# Side-chain substitutions in a minibinder against bacterial acylphosphatase

The target was a bacterial acylphosphatase: MTTAIHCLVRGQVQGVGYRAWCQGEAVTRGLSGWVRNRQSGDVETVLAGPSDIVNEMLAALWSGPAGASVSAVEGTPTEERPRGDFHVRPTV

The starting design was an 87-residue minibinder: DDEPEDDVLVVTLRTAKGKAAFVVVEANGETVLSPRTARTYIEQAGLDDGNFTVLAAPGYTATARFEGDSLVITARYDERLAERLRR

The site comprised a target helix bearing N55, A59, W62 and S63, a strand running from V70 to P77, and the N-terminal residues M1, T3 and I5. Below, residues belong to the binder unless assigned to the target. All structures and outcomes were predicted computationally, and binding was never measured.

## 1. F22→A

F22, on the binder's second strand, lay against target V73, E74 and G75. With alanine there, the variant was expected to be a stronger binder and became the current lead. A22 formed a backbone hydrogen bond with target V73, while V10 gained contact with target I5, G75 and T76. Removing the ring probably let the strands approach closely enough to pair.

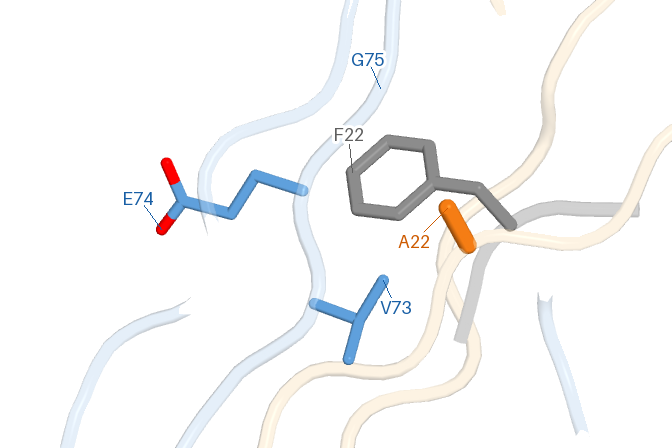
F22→A beside target V73, E74 and G75, with the old side chain gray, the new one orange and target residues blue. These views use one predicted model apiece and draw its polar contacts as dashes; some don't hold up in repeat predictions, and the text doesn't count them.

## 2. V10→N

V10, on the first strand, touched target I5, G75, T76 and P77. Asparagine was expected to give a far weaker binder, so valine stayed. The variant could not be placed reliably on the target, perhaps because a polar amide was costly to bury against isoleucine and proline.

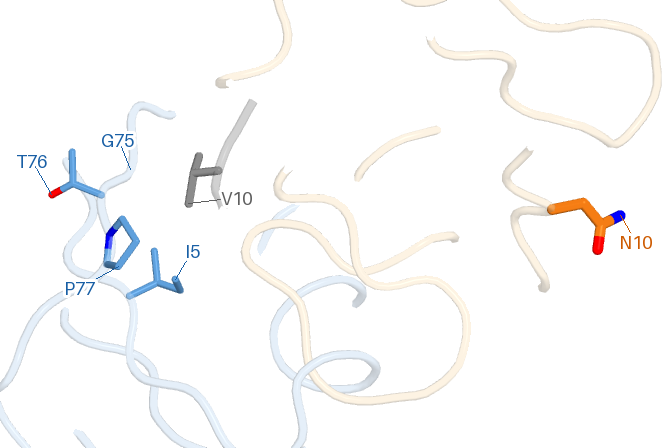
V10→N, overlaid on the earlier pose, with target I5, G75, T76 and P77.

## 3. D6→N/A45→S

Loop residue D6 contacted target M1, and A45, in the first helix, contacted target W62. The pair was expected to make a weaker binder and was dropped. N6 hydrogen-bonded to the backbone of target T2, and S45 still met target W62. A hydroxyl may have suited that ring poorly, but neither substitution was tested alone.

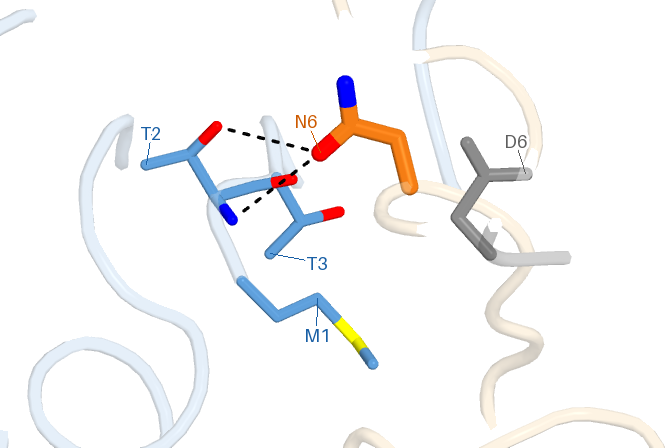
D6→N near target M1, T2 and T3, with the old binder overlaid on the new pose.

## 4. E3→L/P4→N

Neither E3 nor P4, both in the N-terminal loop, had a lasting target contact. Predicted binding was about the same, and the current lead stood. L3 remained free and N4 only grazed target T2, T3 and R81, suggesting that these positions contributed little.

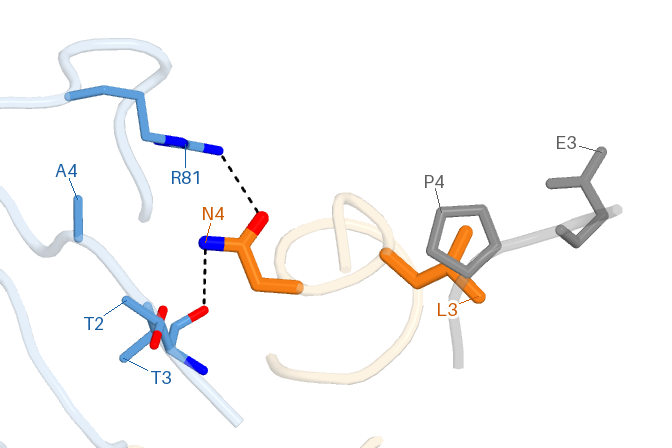
E3→L/P4→N near target T2, T3, A4 and R81, with the old binder overlaid on the new pose.

## 5. T37→V/Q44→H

In the first helix, T37 brushed target E56 and A59, and Q44 rested on target W62. This variant, expected to be a stronger binder, became the current lead. V37 packed against target E56, H44 reached both target W62 and S63, and L33 replaced V24 in packing against target N55. Histidine's flat ring may have suited the tryptophan, although either substitution could have supplied the gain.

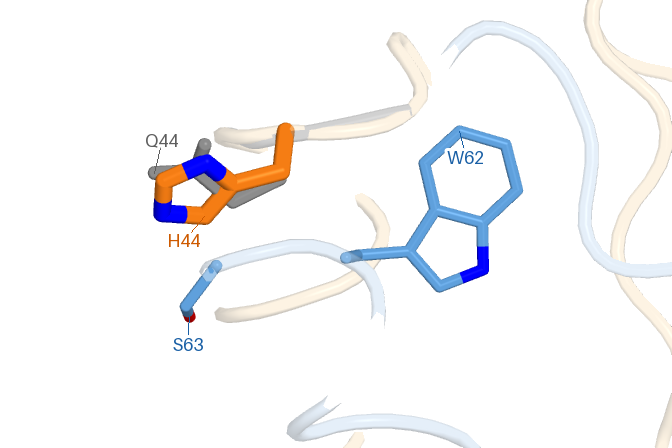
Q44→H beside target W62 and S63.

## 6. V8→Q/A22→R/V24→Q

V8 lightly touched target M1 and T3, and A22 paired with target V73. V24 lay on target I5 and hydrogen-bonded through its backbone to target N55. The result was expected to be a much weaker binder and was set aside. Q24 gained a hydrogen bond to target T3, but both R22 and A20 lost their backbone bonds to target V73. The long arginine plausibly disrupted strand pairing, though the glutamines may have contributed.

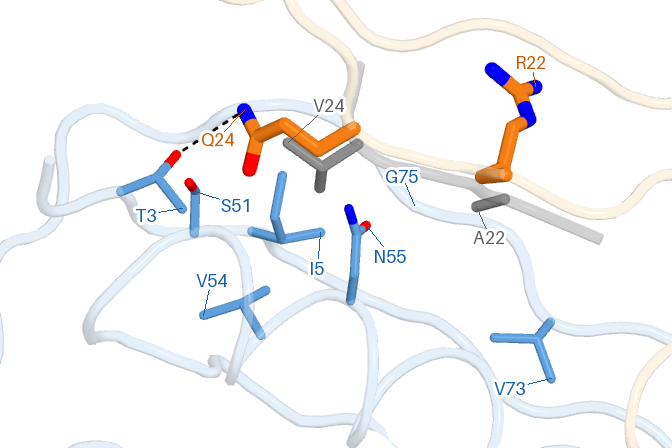
A22→R/V24→Q among target T3, I5, N55, V73 and G75.

## 7. V24→I/L33→M/H44→F

V24 contacted target I5 and N55, third-strand L33 met target N55, and H44 lay against target W62 and S63. A far weaker binder was predicted, leaving the current lead in place. No dependable model of the complex emerged, so contacts could not explain the loss.

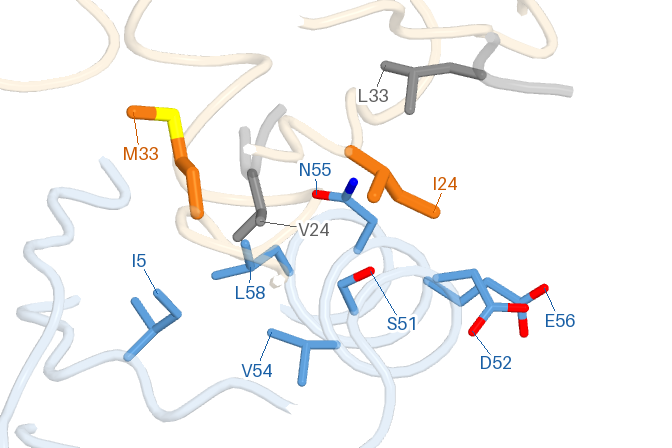
V24→I/L33→M, overlaid on the earlier pose, near target I5, V54, N55 and L58.

## 8. L33→F/T40→K/H44→F

All three positions faced the target helix, L33 at its N55, T40 at its A59, and H44 at its W62 and S63. The variant was expected to be a far weaker binder and was discarded. Its position on the target was uncertain. Sharing H44→F with variant 7 cast suspicion on that substitution, but bulk at 33 or charge at 40 could also have interfered.

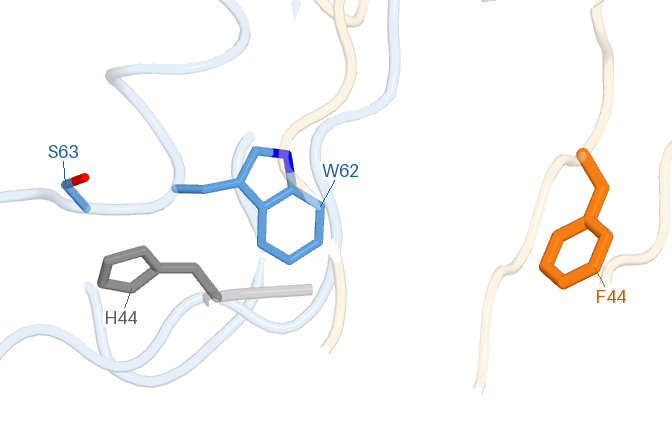
H44→F, overlaid on the earlier pose, with target W62 and S63.

## 9. K17→E/V23→F/T40→I

Loop residue K17 had no regular target partner, V23 skimmed target N55 and L58, and T40 sat on target A59. Together the substitutions were expected to yield a stronger binder, and all three entered the current lead. Their own contacts were essentially unchanged, but Y41 gained a hydrogen bond to the backbone of target A59. Isoleucine may have matched that alanine's methyl group better than threonine did, although its effect was not isolated.

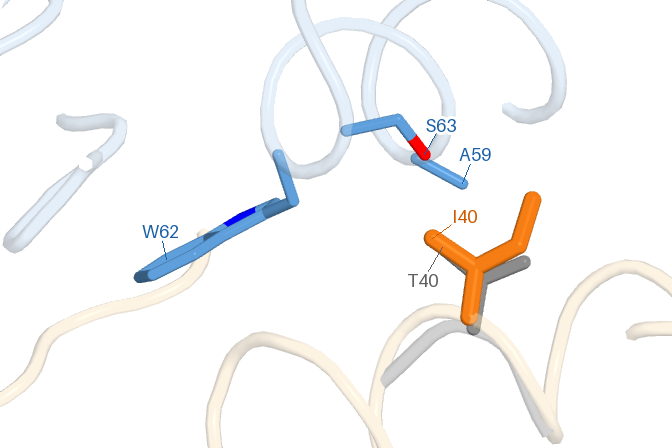
T40→I beside target A59, W62 and S63.

## 10. R87→Q

The C-terminal R87 made no persistent contact with the target. Glutamine was expected to leave binding about the same and was not retained. It too stayed off the interface, which probably explained the result.

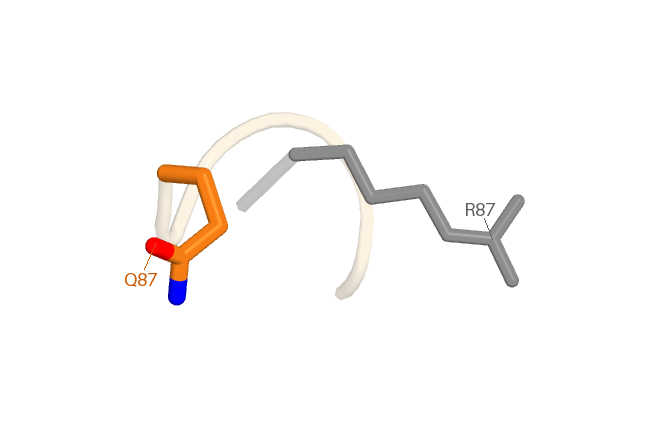
R87→Q, with no target residue near enough to draw.

## 11. K19→F/Y41→V

K19, on the second strand, touched target W62 and S71. Y41 lay against target A59 and W62, hydrogen-bonding to the former's backbone. The variant was expected to be a much weaker binder and was rejected. No reliable bound arrangement was found. Changing two neighbours of target W62 at once may have disrupted the packing around it.

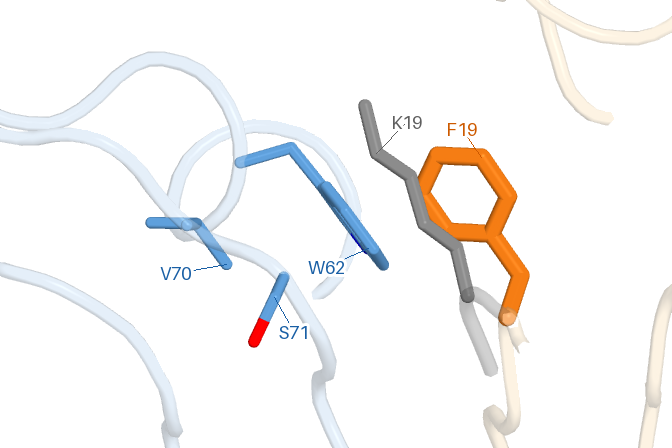
K19→F, overlaid on the earlier pose, with target W62, V70 and S71.

## 12. Y41→F/H44→Q

Y41 and H44 both touched target W62, with Y41 also bonded to target A59 and H44 reaching target S63. The prediction was for a weaker binder, so the current lead was kept. F41 preserved the packing but lacked the hydroxyl for the hydrogen bond, and Q44 did not reach target S63. Either loss could have mattered.

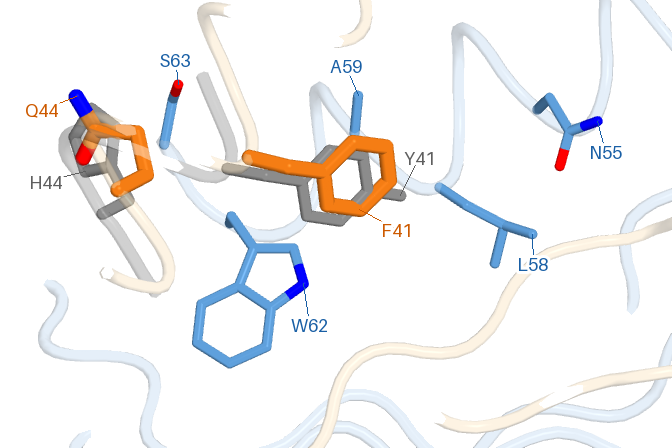
Y41→F/H44→Q beside target A59, W62 and S63.

## 13. E5→P/H44→K/F66→Q

Loop residue E5 and fifth-strand F66 had no stable target contacts, whereas H44 met target W62 and S63. This combination was expected to be a far weaker binder and was not pursued. K44 kept only target W62, a small change for so large an effect. Replacing the hydrophobic F66 or stiffening the loop might have disturbed the binder itself.

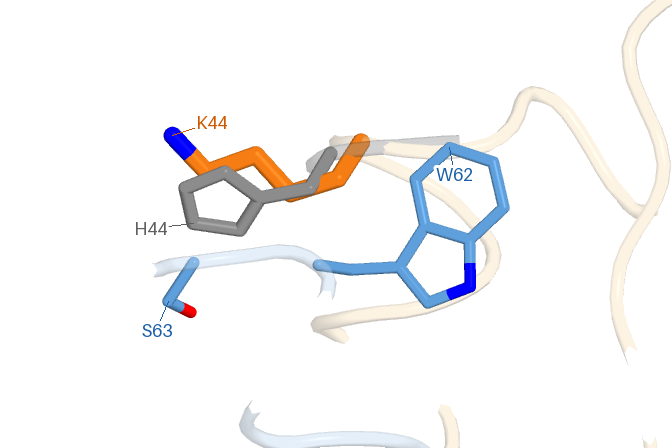
H44→K beside target W62 and S63.

## 14. P4→S/Y41→L/S70→R

P4 and sixth-strand S70 lay off the interface, while Y41 engaged target A59 and W62. The variant was expected to be a comparable binder and was not adopted. L41 lost the hydrogen bond and only grazed target W62. However, S4 met target M1, V10 reached target G75, and F23 settled against target N55 and L58. These contacts may have compensated, and the tyrosine's bond appeared not to be essential.

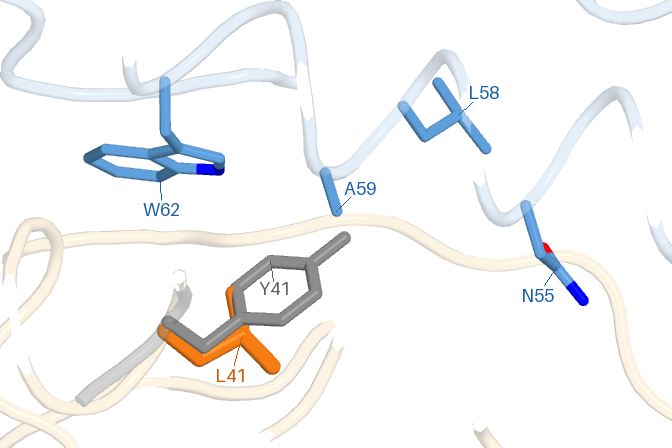
Y41→L beside target N55, L58, A59 and W62.

## 15. D2→P/A20→K/R84→L

A20 paired through its backbone with target V73, while D2 and second-helix R84 had no consistent target partners. Expected binding hardly changed, and the current lead remained. K20 kept the backbone bond and added contact with target E74. The opposite charges brought no evident benefit, possibly because water screened them.

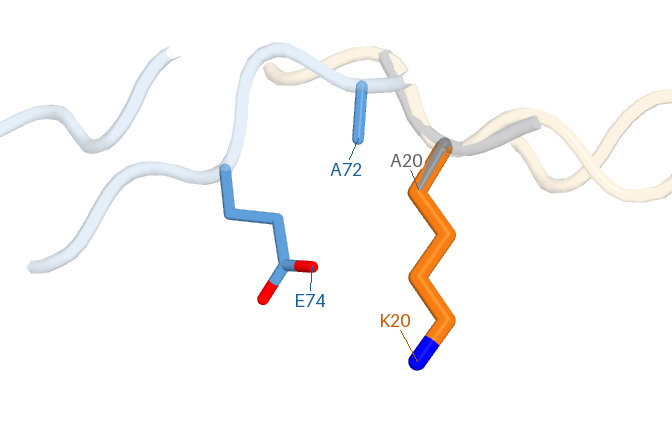
A20→K beside target A72 and E74.

## 16. A20→K/H44→K

A20 was bonded to target V73, and H44 rested on target W62 and S63. With both lysines, the variant was expected to be a similar binder and was not carried forward. Those contacts survived, and K20 again touched target E74. Lysine was thus tolerated at 44 here, pointing to E5→P or F66→Q as the likelier problem in variant 13.

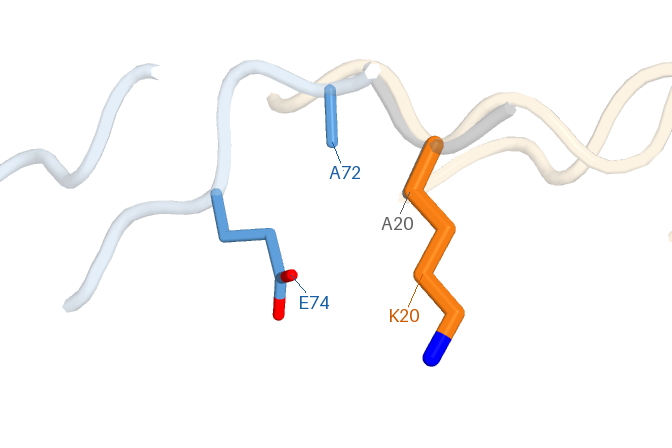
A20→K with target A72 and E74.

## 17. E3→D/A22→L

E3 had no sustained target contact, while A22 paired with target V73 and touched target E74. The substitutions were expected to produce a weaker binder and were not kept. L22 packed against both residues but lost the backbone bond, and V10 lost target I5 and T76. Like phenylalanine and arginine, leucine probably held the strands apart.

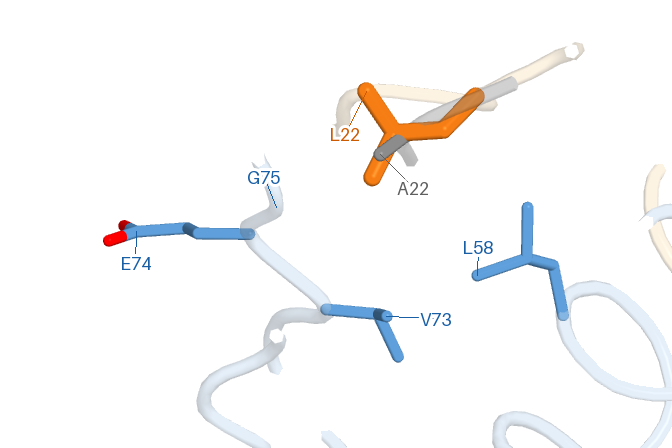
A22→L beside target L58, V73, E74 and G75.

## The resulting design and the target's preferences

The best design was variant 9, carrying K17→E/F22→A/V23→F/T37→V/T40→I/Q44→H. It was expected to be a far stronger binder than the starting design, and its interface was modelled with confidence.

Its sequence was: DDEPEDDVLVVTLRTAEGKAAAFVVEANGETVLSPRVARIYIEHAGLDDGNFTVLAAPGYTATARFEGDSLVITARYDERLAERLRR

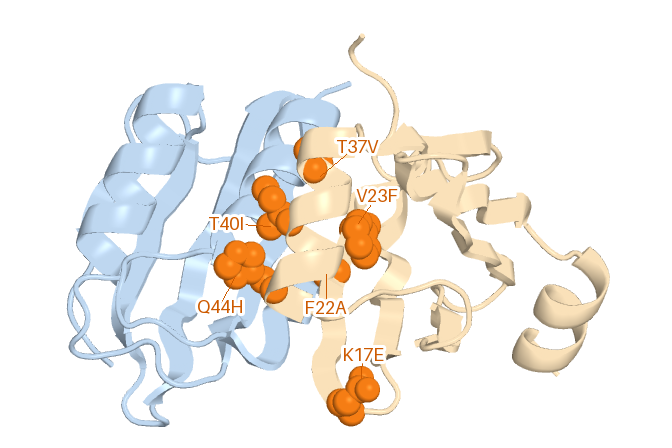
The final complex, with the target pale blue, the binder pale orange and side chains that differ from the start as orange spheres.

Along the target strand, the predictions favored backbone pairing of binder positions 20 and 22 with target V73. Position 20 accepted lysine, but 22 called for a small side chain, since phenylalanine, leucine and arginine all lacked the bond. Nearby, position 10 favored nonpolar valine over asparagine against target I5, T76 and P77.

Along the target helix, the predictions favored V24 and L33 at target N55, nonpolar I40 at target A59, and K19, A21, Y41, H44 and A45 around target W62. Leucine at 41 and lysine at 44 were tolerated in some combinations. These preferences were less certain because the substitutions came in groups. The models argued most directly against bulk at 22 and a polar amide at 10, and more tentatively against phenylalanine at 44, replacing K19 and Y41 together, or making F66 polar.